A binding site that mixes oily side chains, charged groups and exposed backbone poses an awkward chemical problem. A binder has to cover the nonpolar parts while finding partners for the polar groups it cuts off from water. Here the site spans helices, strands and loops of a bacterial RelA/SpoT domain-containing protein, and the binder is a nanobody. Every structure and outcome below comes from prediction, and none has been measured.

The target sequence: MMSLREQYEDRYANNLVPAANALEAVINNYLKPFVRVDRVSARAKSVDRFIKKSNKLEGKKKKYTDPLNQIQDQIGARIITYYLSDVKRIEEKILPYFQPIEEKAVVPESNWEFGYFGKHFIMALPNEIIYSASDRDNLPEFFELQIKTLFQHAWAEAEHDLAYKPELGELDGGEMRKLAFTAAQAWGADEIFNELFLKKAAEGEK

The starting nanobody: QVQLQESGGGLVQAGGSLRLSCAASGSSISDDRVGWYRQAPGKQREFVAISRGKYIYYAGSVKGRFTISRDNAKNTVYLQMNSLEPEDTAVYYCNVWEPNKQYWGQGTQVTVSA

The two are predicted to dock like this:
Amino acid sequence: MMSLREQYEDRYANNLVPAANALEAVINNYLKPFVRVDRVSARAKSVDRFIKKSNKLEGKKKKYTDPLNQIQDQIGARIITYYLSDVKRIEEKILPYFQPIEEKAVVPESNWEFGYFGKHFIMALPNEIIYSASDRDNLPEFFELQIKTLFQHAWAEAEHDLAYKPELGELDGGEMRKLAFTAAQAWGADEIFNELFLKKAAEGEK
Amino acid sequence: QVQLQESGGGLVQAGGSLRLSCAASGSSISDDRVGWYRQAPGKQREFVAISRGKYIYYAGSVKGRFTISRDNAKNTVYLQMNSLEPEDTAVYYCNVWEPNKQYWGQGTQVTVSA
Repeated sequence: MMSLREQYEDRYANNLVPAANALEAVINNYLKPFVRVDRVSARAKSVDRFIKKSNKLEGKKKKYTDPLNQIQDQIGARIITYYLSDVKRIEEKILPYFQPIEEKAVVPESNWEFGYFGKHFIMALPNEIIYSASDRDNLPEFFELQIKTLFQHAWAEAEHDLAYKPELGELDGGEMRKLAFTAAQAWGADEIFNELFLKKAAEGEK
Repeated sequence: QVQLQESGGGLVQAGGSLRLSCAASGSSISDDRVGWYRQAPGKQREFVAISRGKYIYYAGSVKGRFTISRDNAKNTVYLQMNSLEPEDTAVYYCNVWEPNKQYWGQGTQVTVSA
């Protein structure tokens, strides 16, 4: 009997990676006519990250009792836009092509905190990807889509890299304050760039 | 080209049950992904249930209370709704997905009174 890790390694190489590549192409094709899209990427969740997530606890119990069928972000896609207003614009353009099952605006827990800001969806994996797969039963039904600005993406990637360095230990209160400050800077850049962009767009229409 | 007709909505007291039907015509939906969505007044449409082959998935808010099913011979999709709550009040739409095409019904109103 194969371990969870071995089962996911097999799914990863034979099913998830090809599906992620196909998904990236599908999204790029749908977004081709639209401006201010910096990049689209889609990838399979790495084996190490899947195993780490599969071991997450909710209280004292494992959060996932059947991780291969319960973890919804085994395939993840990201659309990186320039400005905050582009996030909503691109969301509206992409939704007719996909079937969202969950939508989440990800924000810090309180109004006094700064941290990650983003728009996340859980989407049904497109039928053309499922029906063209050689083993349809070894693909997840869903993928995670993130739509975010250049600044949201940059902050999230840097913060994520720091979080994946366990040899450095946990951040202390002062270091956490500095991290929160960088998030506030990214938030402020988003606010200002979006404001300036909208002002110039309005002047161009005049 | 698929046409969808929902039926089975109505007024029901909390704790009650309803069964929604979605009759498809124009072509067979036996191989299609089918689903139910709902929209309450002033809110965005939200996911309820989806089915493709043997795979079935429910929104957390309805899991355990609602059951999606289909009868391929009748080309019809069902949503059995049990233990209804006032928060389930909405217009319910059935939906069929083909590659790069979506089909929607006109919706059926479900109202759950306290």

Residues are numbered sequentially along each chain, not by an antibody scheme. Mutations are always in the nanobody, either in its framework or in its binding loops, CDR1 to CDR3. Each trial is compared with the working design, the best one so far.

Problem: What happens with Y57S/N100V, a smaller side chain in CDR2 and a nonpolar one in CDR3?

Solution: The pair is predicted to be neutral and is not kept. The binder's Tyr57 hydrogen bonds to the target's Gln72 and lies against its Ile101 and Phe142, whereas serine retains only Phe142. The binder's Asn100 has no steady partner, and valine just grazes the target's Tyr30 and Glu128. One change may offset the other, but this trial cannot separate them.

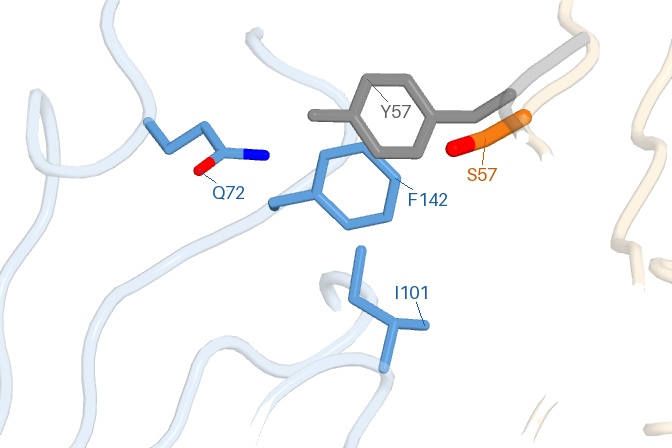
Y57S near the target's Gln72, Ile101 and Phe142, with the old side chain in gray, the new one in orange and target residues in blue. In every panel, a dashed line is a polar contact in that particular model; the discussion ignores those that don't recur across predictions.

Problem: How does K54W, an aromatic ring in place of a CDR2 charge, fare?

Solution: It is predicted to be deleterious. The binder's Lys54 forms a salt bridge with the target's Asp137, which tryptophan cannot do. Lost charge or added bulk could be responsible, but the mutant's placement is too uncertain to say.

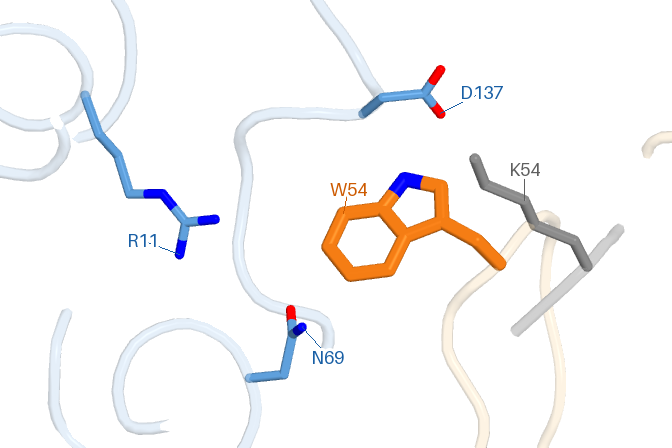
K54W with the target's Arg11, Asn69 and Asp137.

Problem: What about Y57L, which puts an aliphatic side chain in CDR2?

Solution: The prediction is deleterious. Leucine has neither the hydroxyl that tyrosine offers the target's Gln72 nor the flat ring that meets Ile101 and Phe142. The complex is not modelled reliably enough to show what leucine does instead.

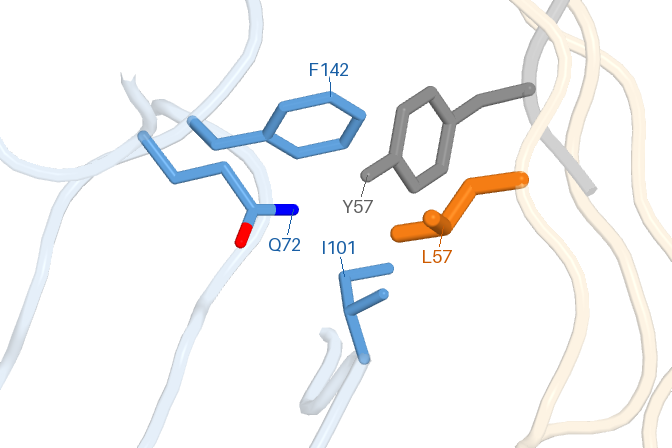
Y57L beside the target's Gln72, Ile101 and Phe142.

Problem: What does R52H do in CDR2?

Solution: This mutation is predicted to be deleterious. The binder's Arg52 rests on the target's Ile130 and forms a salt bridge with Glu141, although it also sits near the like charge of Arg136. Histidine is shorter and mostly uncharged, so it plausibly misses the salt bridge. No dependable binding geometry emerges to check this.

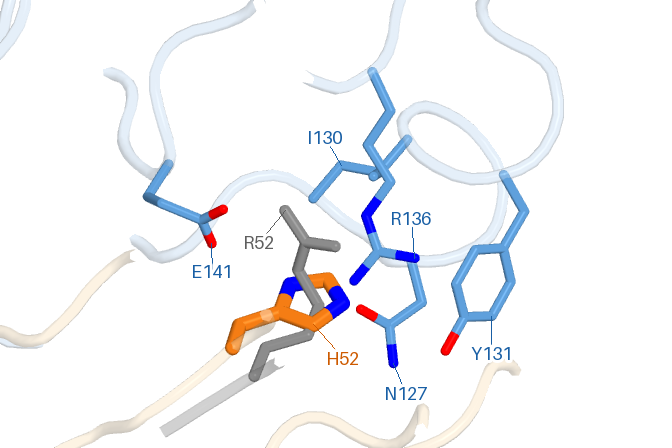
R52H among the target's Ile130, Arg136 and Glu141.

Problem: How does the design respond to N100Y, which adds a ring to CDR3?

Solution: N100Y is predicted to be beneficial and joins the working design. Where asparagine makes no lasting contact, tyrosine settles against the target's Glu128. Glutamate has a nonpolar stem beneath its charge, and a broad ring may be well suited to covering it.

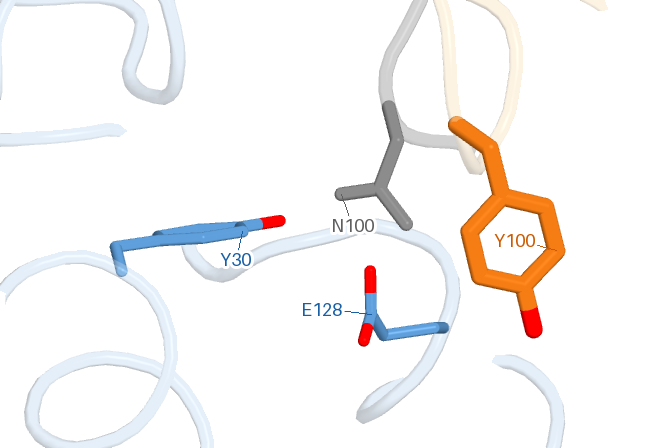
N100Y near the target's Tyr30 and Glu128.

Problem: What follows from R52A/E98R, which removes an arginine from CDR2 and adds one to CDR3?

Solution: The pair is predicted to be strongly deleterious. Alanine cannot supply Arg52's salt bridge to the target's Glu141 or match its reach toward Ile130. The binder's Glu98 has no steady contact to lose, but reversing its charge could still matter. With no trustworthy model of the complex, the blame cannot be divided.

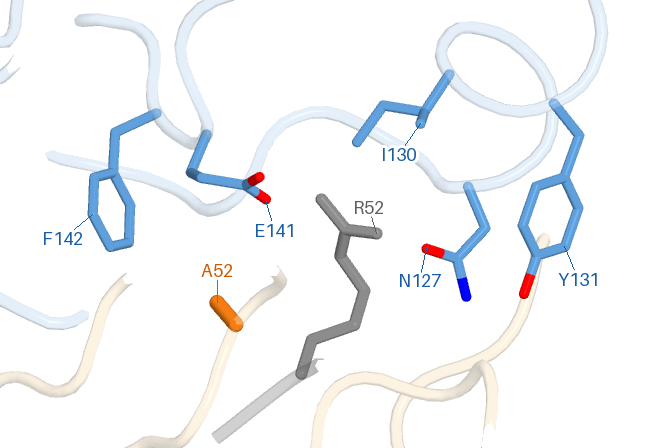
R52A with the target's Asn127, Ile130 and Glu141.

Problem: What is the effect of W97Q/E98L, at neighbouring CDR3 positions?

Solution: Together they are predicted to be strongly beneficial, and both are carried forward. The binder's Trp97 lies across the target's Tyr97, Phe98 and Gln99. Glutamine keeps only Gln99 of these, along with the backbone hydrogen bond to the target's Asn127. The new Leu98 brushes the target's Asn127 and Glu128, and the binder's Tyr100 gains a backbone hydrogen bond to Glu128. Shedding bulk, or a negative charge near Glu128, may let the loop sit better, but neither mutation is isolated here.

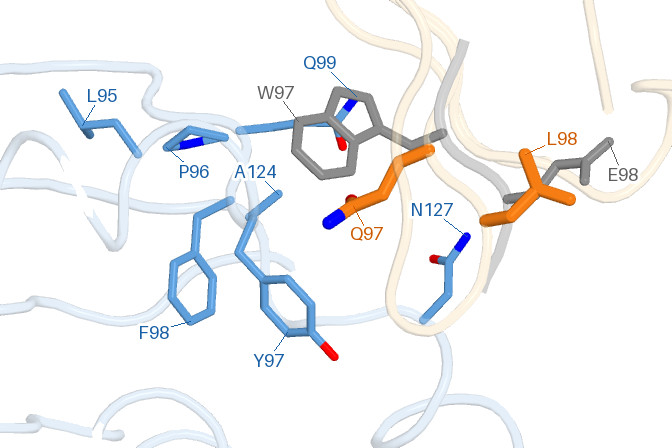
W97Q/E98L beside the target's Tyr97, Phe98, Gln99 and Asn127.

Problem: How does Y57N, a small amide in CDR2, compare?

Solution: A strongly deleterious effect is predicted. Asparagine touches the target's Phe142 but loses Gln72 and Ile101. Elsewhere, the binder's Ile50 leaves Phe142, and its Asn95 and Tyr100 lose their hydrogen bonds to the target's Gln99 and Glu128, although its Pro99 gains a backbone bond to Glu128. The spread of changes suggests that the whole nanobody shifts.

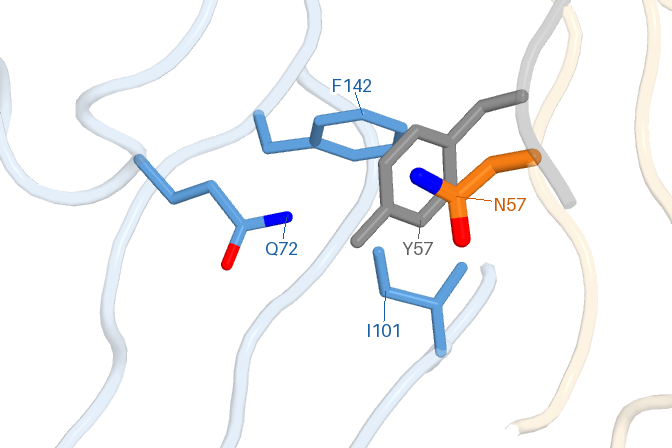
Y57N with the target's Gln72, Ile101 and Phe142.

Problem: What comes of R33F/R52N, which replaces arginines in CDR1 and CDR2?

Solution: This combination is predicted to be strongly deleterious. Both arginines form salt bridges with the target's Glu141, and Arg33 also hydrogen bonds to its Asn127 and Leu125 backbone. Phe33 still touches the target's Ala124 and Glu141, and Asn52 hydrogen bonds to Glu141, but neither balances that charge. This is a likely cost, which new contacts elsewhere, including a salt bridge from the binder's Lys54 to Asp137, do not repay.

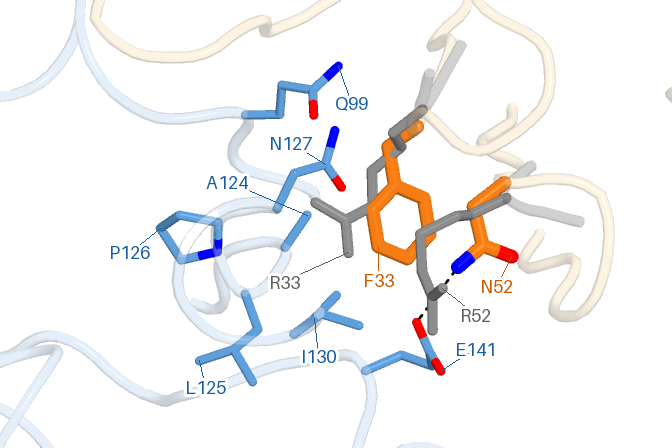
R33F/R52N near the target's Ala124, Leu125, Asn127, Ile130 and Glu141.

Problem: What does Y57L do in CDR2 now that CDR3 has changed?

Solution: Here it is predicted to be strongly deleterious. Leucine keeps the target's Phe142 but gives up Gln72 and Ile101, while the binder's Ile50 loses Phe142 and its Tyr100 loses the backbone bond to Glu128. Tyrosine seems the best fit among the residues tried. Yet serine loses the same direct contacts in the neutral Y57S/N100V pair, so those contacts are not a complete explanation.

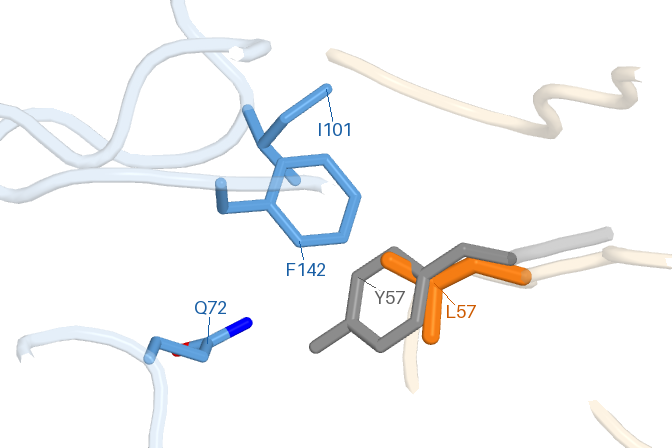
Y57L in the updated design, with the target's Gln72, Ile101 and Phe142.

Problem: How does D31W, a large ring in CDR1, affect the design?

Solution: D31W is predicted to be deleterious. Aspartate and tryptophan both make the same backbone hydrogen bond to the target's Tyr131, so the contacts do not explain the result.

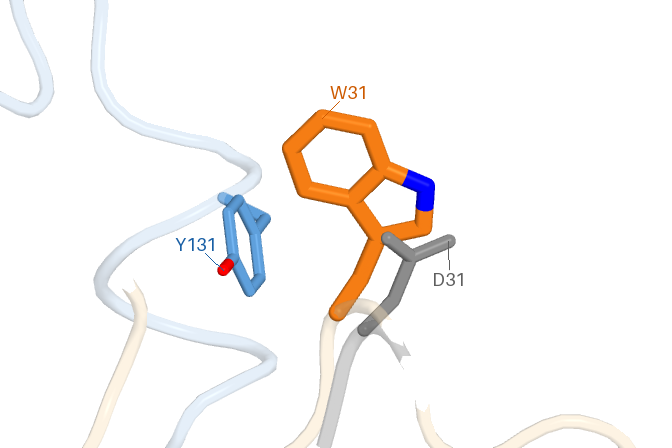
D31W next to the target's Tyr131.

Problem: What happens when Q102L swaps a CDR3 amide for a hydrocarbon?

Solution: The change is predicted to be strongly beneficial and enters the working design. The binder's Gln102 hydrogen bonds to the backbone of the target's Pro96, whereas leucine nestles against Pro96 and Gln99. Nonpolar cover may be worth more here than a hydrogen bond that water can also supply.

The surroundings adjust as well. The binder's Gln97 moves from the target's Gln99 to Pro126 and hydrogen bonds to the Asn127 backbone. The binder's Arg33 trades its bond to Asn127 for a backbone bond to Gln99, and its Tyr100 gives up the backbone bond to Glu128.

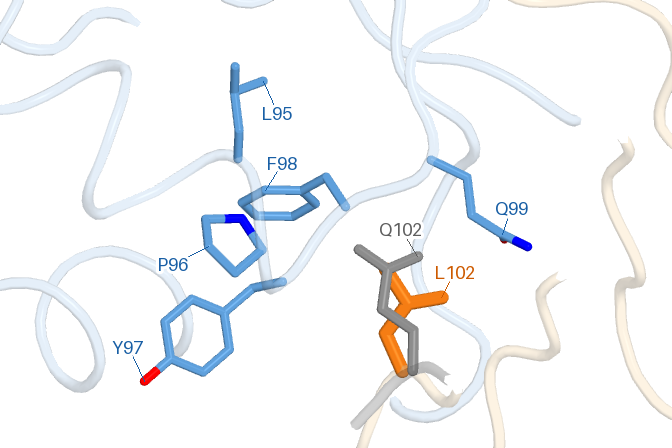
Q102L beside the target's Pro96, Tyr97, Phe98 and Gln99.

Problem: What is the result of R33K/Y55F, conservative swaps in CDR1 and CDR2?

Solution: The predicted effect is neutral, and the working design stays as it is. Like arginine, Lys33 forms a salt bridge with the target's Glu141, touches Ala124 and bonds to the Leu125 backbone. Phe55 lacks tyrosine's hydrogen bond to the target's Asp137 but stays against Glu141 and adds Phe142. Keeping the charge and the ring appears sufficient, at least in combination.

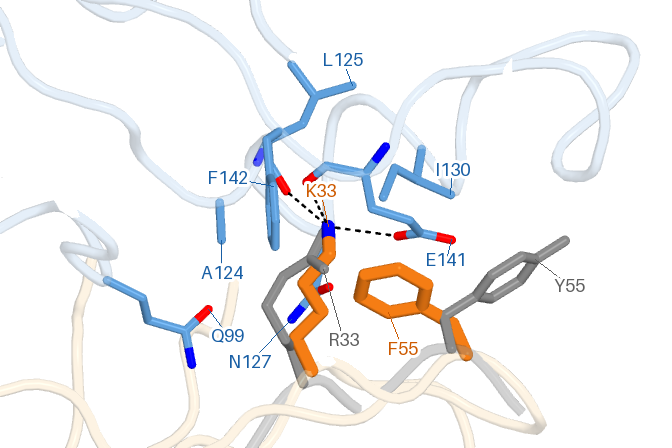
R33K/Y55F among the target's Ala124, Leu125, Glu141 and Phe142.

Problem: How does R52Y, a long but uncharged side chain in CDR2, perform?

Solution: It is predicted to be strongly deleterious. Tyrosine finds no stable partner, forfeiting arginine's contacts with the target's Ile130 and Glu141. The binder's Ile50 and Tyr55 also lose their contacts with Phe142 and Asp137, respectively. Every design that replaces Arg52 does worse, which points to a need for both reach and positive charge.

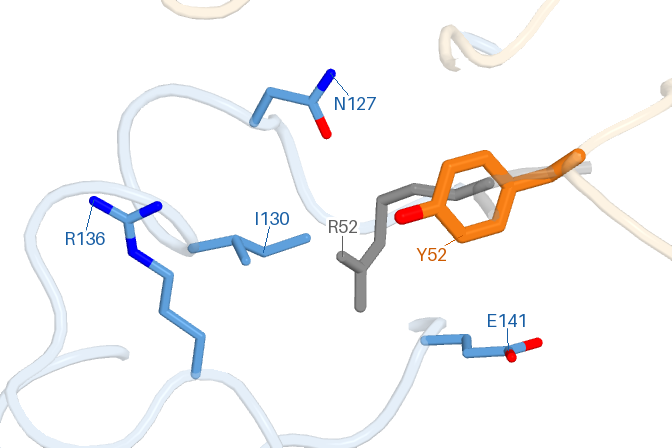
R52Y with the target's Ile130, Arg136 and Glu141.

Problem: What does Q97W, restoring the original CDR3 tryptophan, do?

Solution: The reversal is predicted to be strongly deleterious. The binder's Gln97 hydrogen bonds to the backbone of the target's Tyr97 and Asn127. Tryptophan touches both, as well as Pro126, but only its own backbone makes a hydrogen bond, to Asn127. The binder's Arg33 and Tyr55 also lose bonds to the target's Gln99 and Asp137. This trial isolates position 97, and suggests that a slim amide suits the exposed backbone better than a large ring.

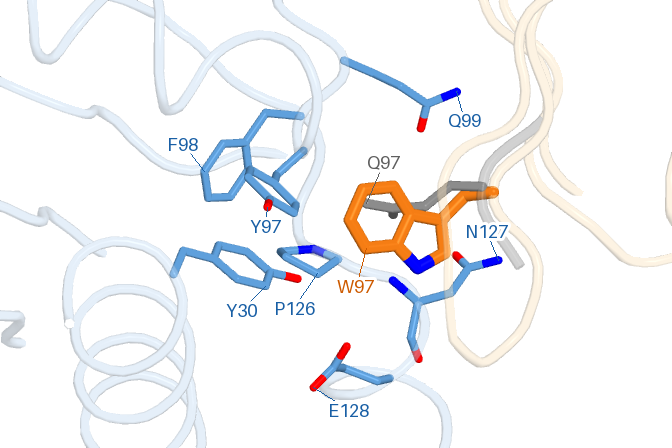
Q97W near the target's Tyr97, Pro126 and Asn127.

Problem: What about D31E, which lengthens an acidic side chain in CDR1?

Solution: D31E is predicted to be neutral and is not adopted. The backbone hydrogen bond to the target's Tyr131 persists. Alongside the tryptophan result, this hints that a modest, water-friendly side chain suits the position.

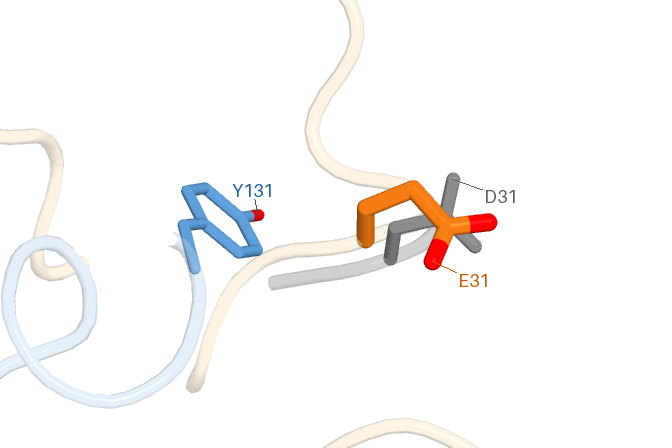
D31E next to the target's Tyr131.

Problem: What happens with N95L, a nonpolar residue of similar size at the base of CDR3?

Solution: The outcome is predicted to be strongly deleterious. The binder's Asn95 hydrogen bonds to the target's Gln99, which leucine only skims. The binder's Arg33 also loses Gln99 and its framework Tyr37 stops resting against the target's Pro100, despite some contacts returning at Asn127 and Glu128. The amide probably helps hold this polar cluster together.

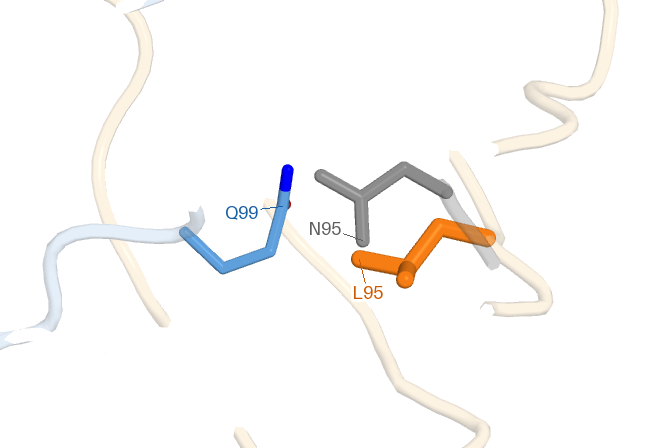
N95L beside the target's Gln99.

The best design overall carries W97Q/E98L/N100Y/Q102L, all in CDR3. It is predicted to be a large improvement on the start, and its interface is modelled with confidence.

Its sequence: QVQLQESGGGLVQAGGSLRLSCAASGSSISDDRVGWYRQAPGKQREFVAISRGKYIYYAGSVKGRFTISRDNAKNTVYLQMNSLEPEDTAVYYCNVQLPYKLYWGQGTQVTVSA

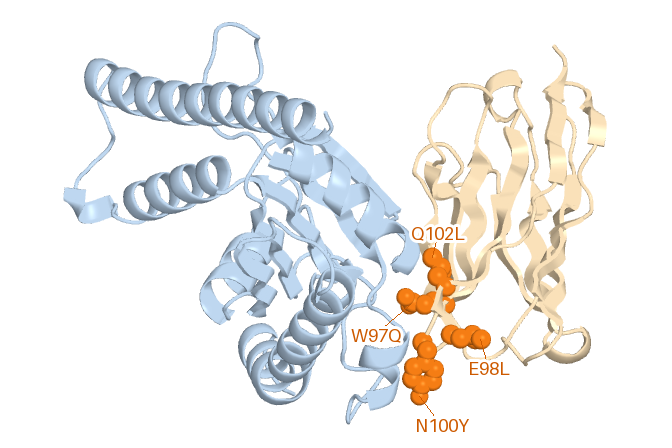
The final complex, with the target in pale blue, the nanobody in pale orange and the side chains that differ from the start as orange spheres.

So what does this target want? The predictions favor positive charge around its Glu141, from arginine at binder position 52 and arginine, or possibly lysine, at 33. They favor tyrosine at 57, spanning the target's Gln72, Ile101 and Phe142. The binder's Tyr37, Phe47 and Ile50 also cover the target's Pro100, Ile101 and Phe142 in the model, though they are never varied, and a ring at 55 lies against Glu141.

In CDR3, the predictions favor amides where the target offers hydrogen bonds: Asn95 for its Gln99, and Gln97 for the backbone of its Tyr97 and Asn127. Leucine at 102 suits the surface of its Pro96 and Gln99. The binder's Leu98 and Tyr100 both arrive in beneficial trials, but neither holds a steady contact in the final model.

The predictions weigh against tryptophan at binder positions 31, 54 and 97, leucine at 95, leucine or asparagine at 57, and every tested replacement of Arg52. They favor nonpolar cover in selected places, with the charges and amides that meet the target's polar groups left intact.